Engineer: The target is a BolA family transcriptional regulator, with this sequence: MNADTIRELIQSGLPGADVRVLGDDGAHFEAVVIAPQFTGRSLVQRHQQVYACLGERMRAEIHALQLRTLSPEEVHKPS

The starting minibinder is: LEEFKKLVKGLDEKEVEKLYEKVQDLKISFIFNADDDDEEDDEEFLKIEEFFLDILDVMYNRIKELKAERAKQ

A model of the two together, with the target as the first chain:
Amino acid sequence: MNADTIRELIQSGLPGADVRVLGDDGAHFEAVVIAPQFTGRSLVQRHQQVYACLGERMRAEIHALQLRTLSPEEVHKPS
Amino acid sequence: LEEFKKLVKGLDEKEVEKLYEKVQDLKISFIFNADDDDEEDDEEFLKIEEFFLDILDVMYNRIKELKAERAKQ
């Protein structure tokens, strides 16, 4: 599993999202997902949505994935 | 977390792999059964998610160590 595959899966499941995935060791990944679909959704719902895009790969192929889920309005204020 | 590290050091490769798989199953079950509408539950969710990642990482690193030692023998 590599970062591009993770990015493609998330992008496919969230049309219109801006997805960046970093992972240089093939085991620890960080995904920043900026999607208009997240506006008005709880953080639990956002994470569940992203995890659903990955399906069974969450368990078998991805050891560690840290998520940052943002609406487009939140990008300007990251802290 | 320190107690967990000690526990993992006492396990052999098969035992660590079994525990890793069970914890991954628990993480996935937690994530998809989380059904909260409160913002404060969002913070708790993140803490629990991070906790899962921390303990999984301990097991992952230990498995890598044990496999590397085996490959040299």
């Amino acid at each position: 599993m590599n970062a591009d595959t993770i990015r493609e899966l998330i992008q496919s499941g969230l049309p219109g999202a801006d997805v960046r995935v970093l992972g240089d060791d093939g085991a620890h990944f960080e995904a920043v997902v900026i999607a208009p679909q997240f506006t008005g959704r709880s953080l639990v719902q956002r994470h569940q949505q992203v995890y659903a895009c990955l399906g069974e790969r969450m368990r078998a192929e991805i050891h560690a994935l840290q998520l940052r889920t943002l609406s487009p309005e939140e990008v300007h204020k990251p802290s | 977390l320190e107690e967990f590290k000690k526990l993992v050091k006492g396990l052999d490769e098969k035992e660590v792999e079994k525990l890793y798989e069970k914890v991954q199953d628990l993480k996935i079950s937690f994530i998809f059964n989380a059904d909260d509408d409160d913002e404060e539950d969002d913070e708790e969710f993140l803490k629990i998610e991070e906790f899962f990642l921390d303990i999984l990482d301990v097991m992952y690193n230990r498995i890598k160590e044990l496999k590397a030692e085996r490959a040299k023998q």

Analyst: Every structure and binding outcome here is a model's prediction, and none comes from an experiment.

Engineer: What does E21R+D36S+E50Q+N61Y do to the starting binder?

Analyst: Binder Glu21 forms a salt bridge with target Arg59, and Asp36 grazes target Ser42, while Glu50 and Asn61 have no steady partner. With the substitutions, predicted binding is stronger, making this the current lead. The salt bridge disappears, but Ser36 meets target Val44, Gln50 hydrogen-bonds to target Gln66, and Tyr61 rests against target His28. Together these gains probably outweigh the loss.

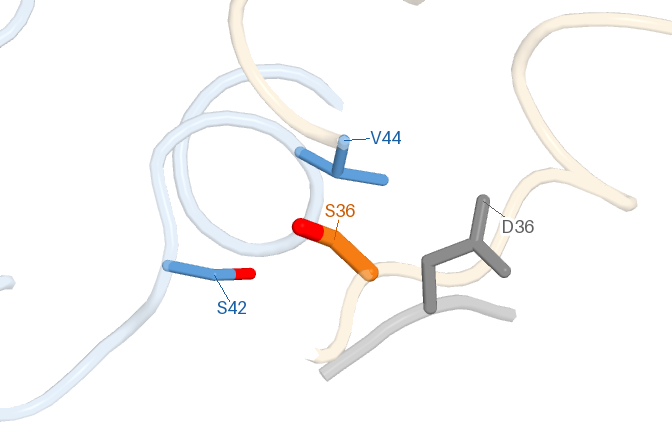
D36S is shown near target Ser42 and Val44, with the old side chain gray, the new one orange and target residues blue. Only one of the repeated predictions is pictured each time, with dashes for its possible hydrogen bonds; the discussion ignores those that don't recur across predictions.

Engineer: How about Y20R+F32V+D35A+L56F?

Analyst: Binder Tyr20 hydrogen-bonds to target His63, and Phe32 covers target Gln48, Tyr51 and Ala52. Binder Asp35 and Leu56 only brush target Val44 and His63, respectively. The design scores below the current lead and is dropped. Binder Arg20 and Phe56 touch target His63, but hydrogen bonds to that residue and to target Gln66 vanish, and Val32 hardly reaches the surface. Added packing seems unable to compensate.

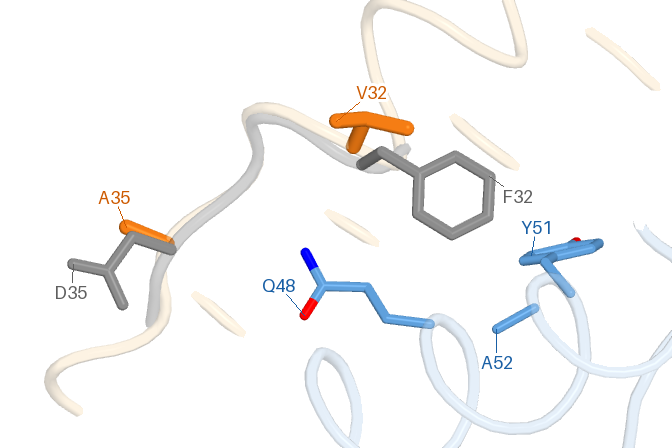
F32V and D35A are shown with target Gln48, Tyr51 and Ala52.

Engineer: What happens with Q24K+E43L+L53M?

Analyst: Binder Gln24 hydrogen-bonds to the backbone of target His63, Leu53 touches target Ala64, and Glu43 has no stable contact. This design comes out ahead in the prediction and becomes the current lead. Binder Lys24 bonds to the target backbone at Met58, Ile62 and His63 and lies along Arg59. Binder Met53 reaches target Gln66, while the new leucine stays unengaged. Lysine's positive tip suits clustered carbonyl oxygens, a plausible contribution, though its effect is not isolated.

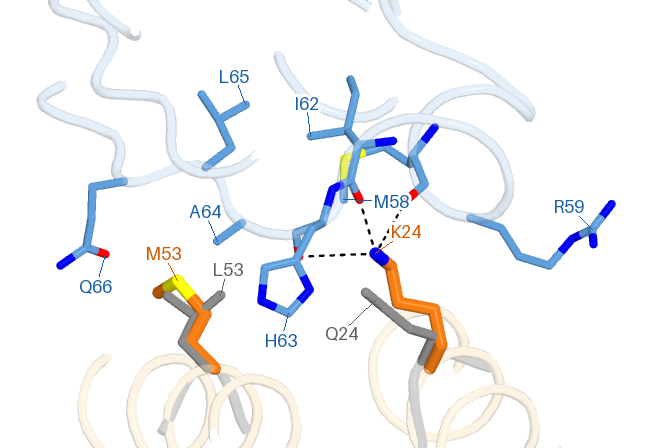
Q24K and L53M are shown with target Met58, Arg59, Ile62, His63, Ala64 and Gln66.

Engineer: And K24D+D42E+L46W?

Analyst: Binder Lys24 holds those backbone bonds, Asp42 bonds to the backbone of target Leu43 and Val44, and Leu46 leans on target Leu43. Predicted binding is far weaker, so the current lead stays. Binder Asp24 cannot donate hydrogen bonds to carbonyls, Glu42 loses the bond to target Val44, and Trp46 finds no steady contact. Loosening separate patches at once may explain the large drop.

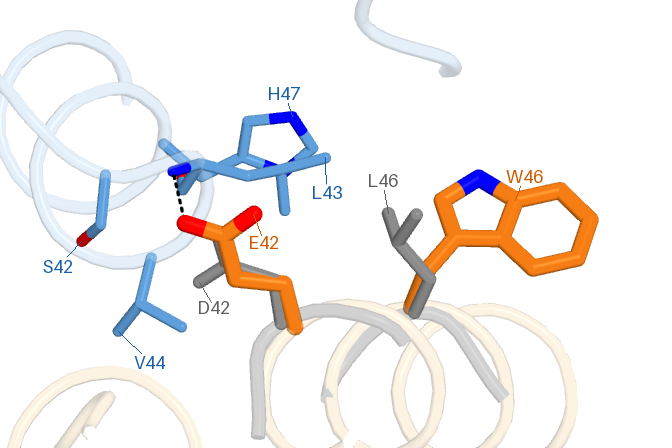
D42E and L46W are shown with target Ser42, Leu43, Val44 and His47.

Engineer: Where does F45H+Q50N land?

Analyst: Binder Phe45 nestles against target Leu43, Val44 and His47, and Gln50 bonds to target Gln66. The pair underperforms in silico and is not kept. Binder His45 retains only target Val44, Asn50 loses its partner, and Leu46 leaves target Leu43. Histidine is probably too polar for this patch, and asparagine may be too short.

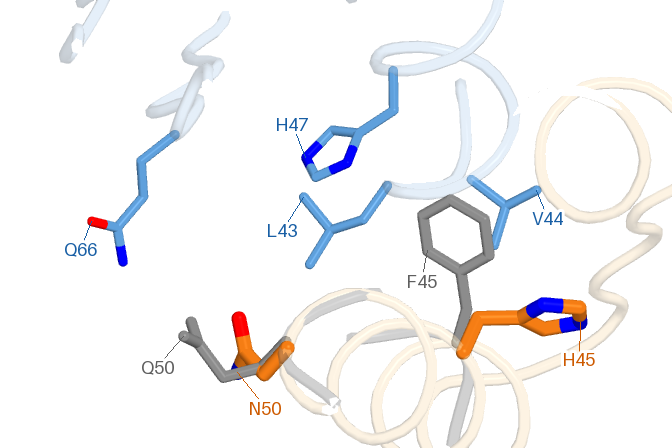
F45H and Q50N are shown with target Leu43, Val44, His47 and Gln66.

Engineer: What about K9L+V58I?

Analyst: Neither Lys9 nor Val58 of the binder steadily touches the target. The change is predicted to be neutral, and the current lead stands. The replacements make no lasting contact either, which likely explains it.

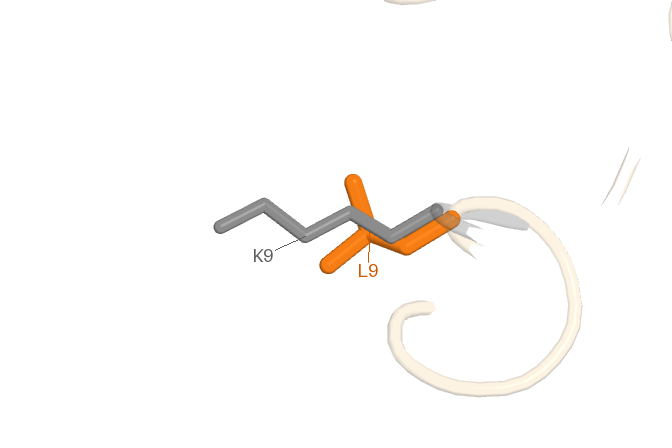
K9L is shown, with no target residue close enough to draw.

Engineer: How does K24E+A34S+D57F+Y60L fare?

Analyst: Binder Lys24 grips the target backbone, and Ala34 bonds through its own backbone to target Gln48. Binder Asp57 hydrogen-bonds to target His28 and His63, and Tyr60 contacts both, plus target Ala27. The design comes out behind in the prediction and is set aside. Binder Ser34 preserves its bond, but Glu24 and Phe57 lose theirs, and Leu60 reaches only target His63. Lost polar pairing and reduced coverage are the likely costs.

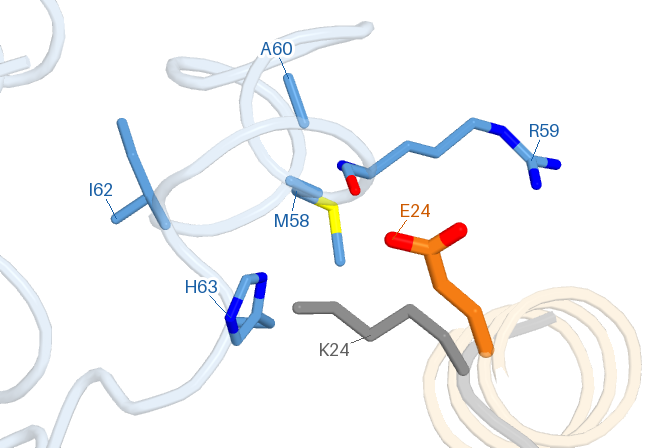
K24E is shown with target Met58, Arg59, Ile62 and His63.

Engineer: What comes of F32L+F45V+L46I+L56F?

Analyst: Binder Phe32 lies against target Tyr51 and Ala52, Phe45 and Leu46 cover the patch around target Leu43, and Leu56 skims target His63. The combination is predicted to be deleterious and is not adopted. Although binder Ile46 adds target His47 and the Leu32 backbone bonds to target Gln48, Leu32 loses target Ala52 and Val45 keeps only target Val44. The reduced reach at binder position 45 echoes F45H and may contribute.

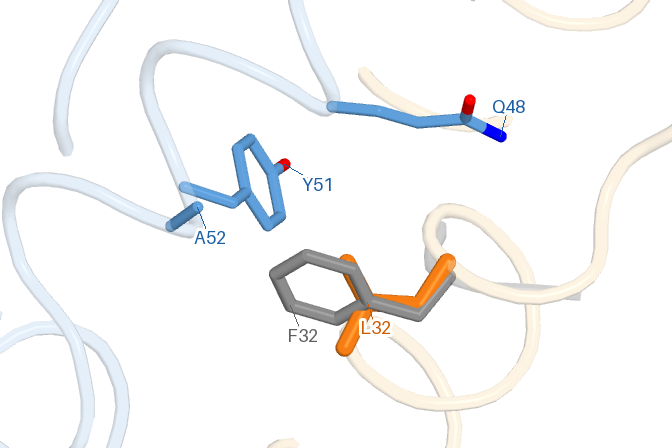
F32L is shown with target Gln48, Tyr51 and Ala52.

Engineer: And I31T+S36I+L46V?

Analyst: Binder Ile31 touches target Tyr51 and bonds through its backbone to target Gln48. Binder Ser36 and Leu46 meet target Val44 and Leu43, respectively. This scores far below the current lead, which remains. Binder Thr31 and Ile36 keep those contacts, but Val46 scarcely reaches target Leu43, and binder Glu49 loses its hydrogen bond to target His47. These modest changes do not fully explain so large a fall.

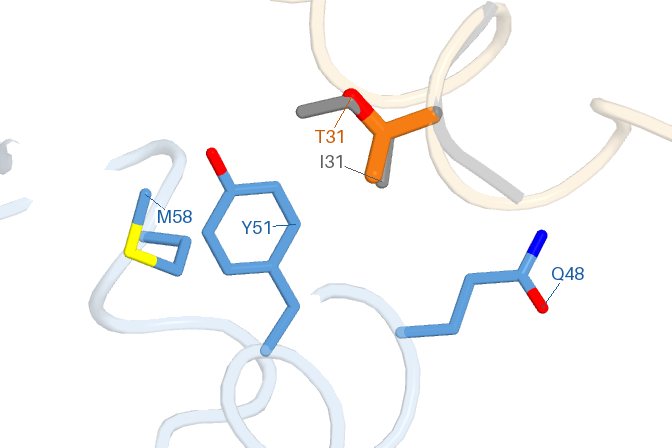
I31T is shown with target Gln48, Tyr51 and Met58.

Engineer: What is predicted for I28V+S36R+D57T+Y60N?

Analyst: Binder Ile28 sits against target Met58 and Arg59, Ser36 touches target Val44, and Asp57 and Tyr60 engage target His28 and His63. The design underperforms heavily in silico and is discarded. Binder Arg36 gains a backbone bond to target Ser42, but Val28 loses target Met58, Thr57 loses the histidine bonds, and Asn60 keeps only target His63. Binder Lys24 also loses part of its grip. The smaller side chains probably leave this surface poorly covered.

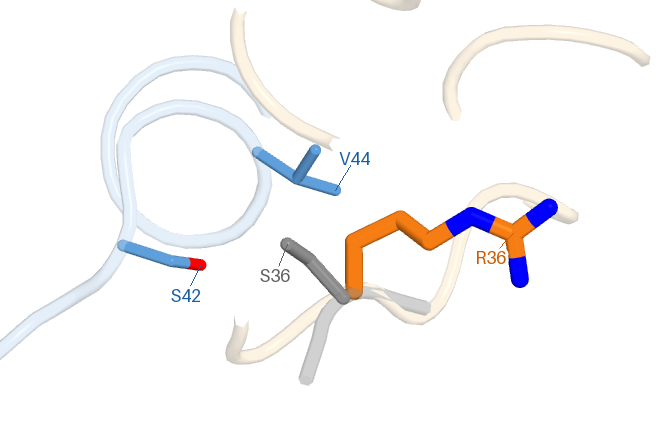
S36R is shown with target Ser42 and Val44.

Engineer: How about K24F+M53L+D57M?

Analyst: Binder Lys24 bonds to the target backbone, Met53 touches target Gln66, and Asp57 bridges target His28 and His63. Predicted binding is weaker, so nothing carries forward. All the replacements make contact: Phe24 with target Met58, Arg59 and His63, Leu53 with target Ala64 and Gln66, and Met57 with target His28 and Ala64. Nonpolar packing appears to be a poor exchange for hydrogen bonds here.

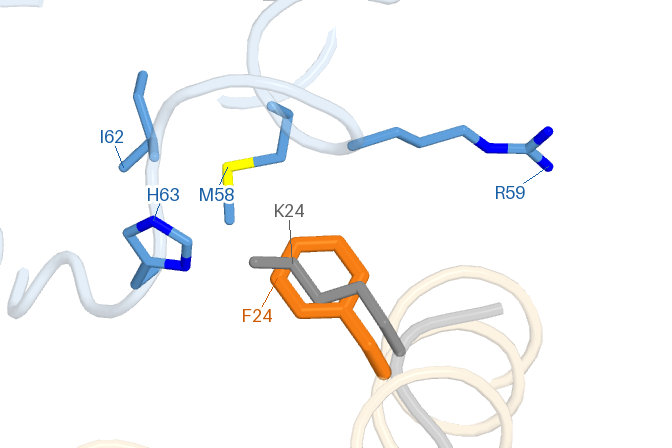
K24F is shown with target Met58, Arg59, Ile62 and His63.

Engineer: What does L56H+D57Y do?

Analyst: Binder Leu56 lightly touches target His63, beside the histidine bonds made by Asp57. The pair comes out behind in the prediction, leaving the current lead in place. Binder His56 rests on target His63 and Tyr57 on target His28, but neither hydrogen-bonds there. Binder Tyr60 loses target His63, and the Lys24 bonds rearrange. A compact carboxylate seems to suit these histidines better than a ring.

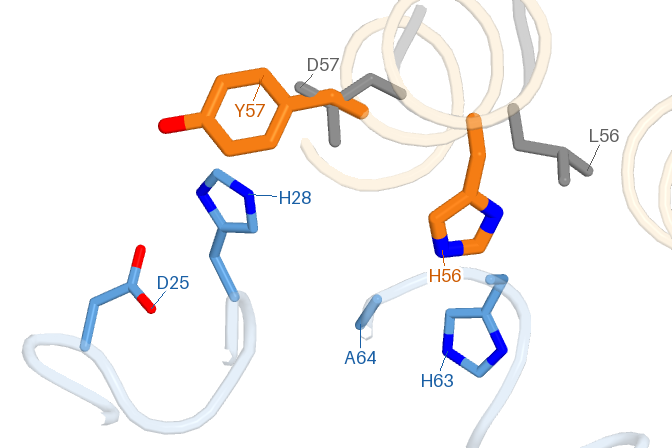
L56H and D57Y are shown with target Asp25, His28, His63 and Ala64.

Engineer: And F32M+D35T?

Analyst: Binder Phe32 contacts target Tyr51 and Ala52, while Asp35 grazes target Val44. This design outperforms the current lead in silico and replaces it. Binder Met32 settles against target Gln48, and Thr35 remains marginal. Binder Arg21 also approaches target Arg59, a potentially repulsive pairing. Flexible methionine may fit better, or removing the loop's charge at position 35 may help, but the contacts do not clearly explain the gain.

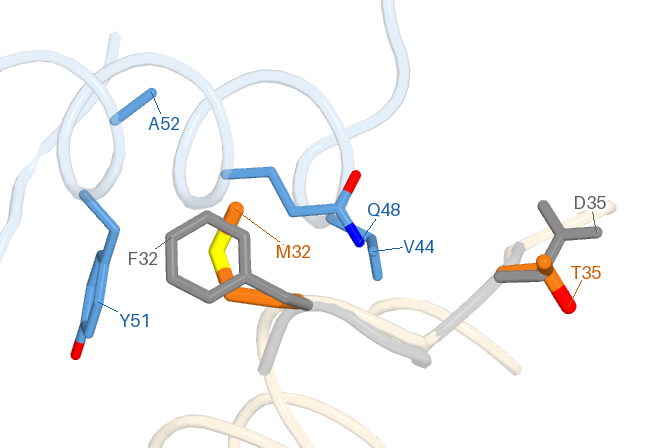
F32M and D35T are shown with target Val44, Gln48, Tyr51 and Ala52.

Engineer: Where does Y20L+M32T+S36N+E49L land?

Analyst: Binder Tyr20 hydrogen-bonds to target His63, and Glu49 to target His47 and Tyr51. Binder Met32 and Ser36 touch target Gln48 and Val44, respectively. The set is predicted to be strongly deleterious and is dropped. Binder Leu20 has no steady partner, and Thr32, Asn36 and Leu49 make only glancing contacts. Leucine side chains cannot replace the hydrogen bonds, which probably compounds the lost packing.

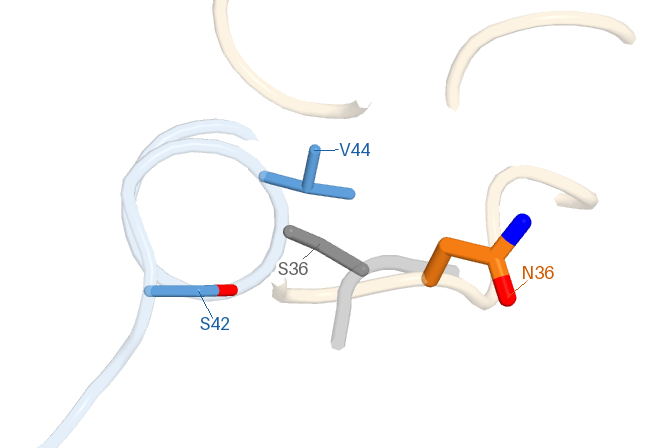
S36N is shown with target Ser42 and Val44.

Engineer: What happens with S29A+K47E?

Analyst: Binder Ser29 and Lys47 have no consistent target partner. Predicted binding is about the same, so the current lead is retained. Both replacements also stay unengaged, presumably why even a charge reversal matters little.

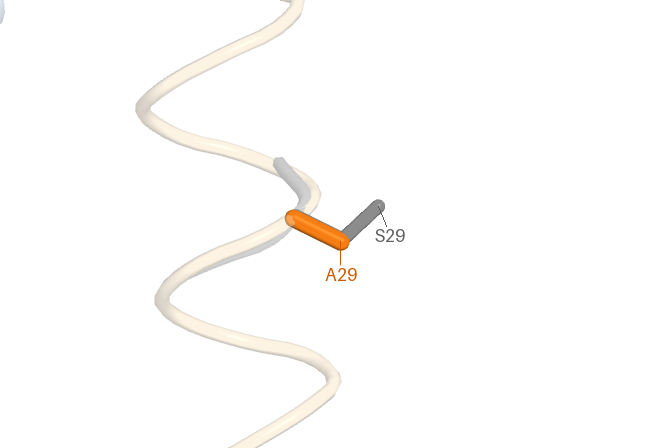
S29A is shown, with no target residue near enough to draw.

Engineer: How does K14E+S29A+E69I fare?

Analyst: Binder Lys14, Ser29 and Glu69 lack stable target contacts. The design comes out level in the prediction and is not carried forward. The new residues gain no partners. Binder Arg21 is no longer close to target Arg59, suggesting that this pairing costs little.

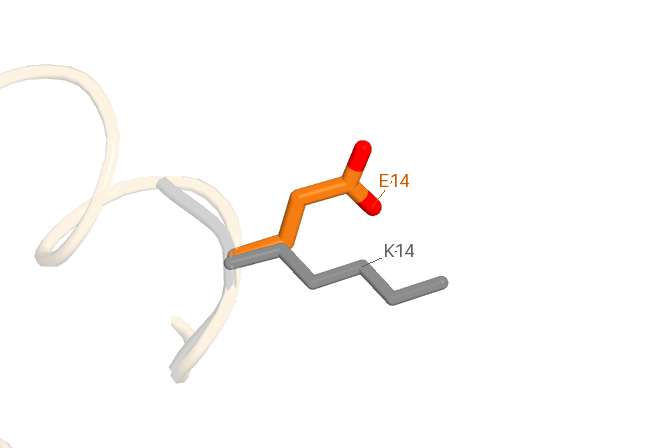
K14E is shown, with no target residue within drawing range.

Engineer: Which design is best overall?

Analyst: The one combining E21R+D36S+E50Q+N61Y, Q24K+E43L+L53M and F32M+D35T. Its predicted binding is far stronger than the starting binder's, and its interface is modelled with confidence. Its sequence is: LEEFKKLVKGLDEKEVEKLYRKVKDLKISFIMNATSDDEEDDLEFLKIEQFFMDILDVMYYRIKELKAERAKQ

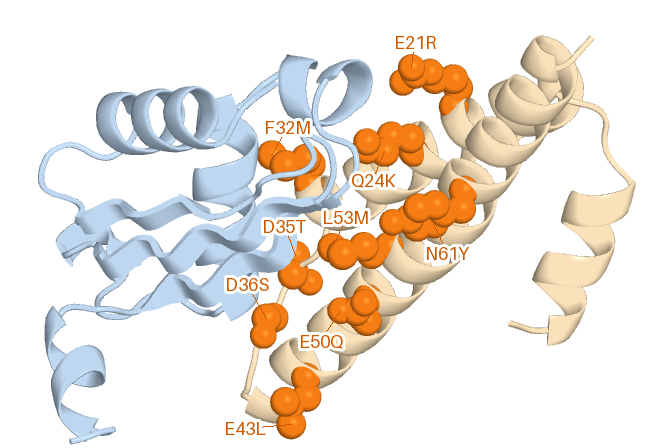
The final complex is shown with the target pale blue, the binder pale orange and side chains that differ from the start as orange spheres.

Engineer: What does this target want from a binder?

Analyst: Substitutions come in groups, so individual preferences are inferred. The predictions favor specific polar partners on the binder: Lys24 for the backbone around target Met58 and Ile62, Asp57 for target His28 and His63, Glu49 for target His47 and Tyr51, Asp42 for the backbone of target Leu43 and Val44, and Gln50 for target Gln66. The binder backbone at positions 31 and 34 holds target Gln48.

Around these, they favor side chains large enough to cover the surface: binder Phe45 and Leu46 at target Leu43, Ile28 at target Met58, Ile31 at target Tyr51, and tyrosines 20, 60 and 61 around target His28 and His63. Flexible methionines at binder positions 32 and 53 and a small serine at 36 also belong to the favored combinations.

The predictions argue against acidic or aromatic residues at binder position 24, replacing Asp57, shrinking the side chains at 28, 45, 46 or 60, and trading hydrogen bonds for hydrophobic bulk. Substitutions confined to positions outside the interface leave predicted binding essentially unchanged.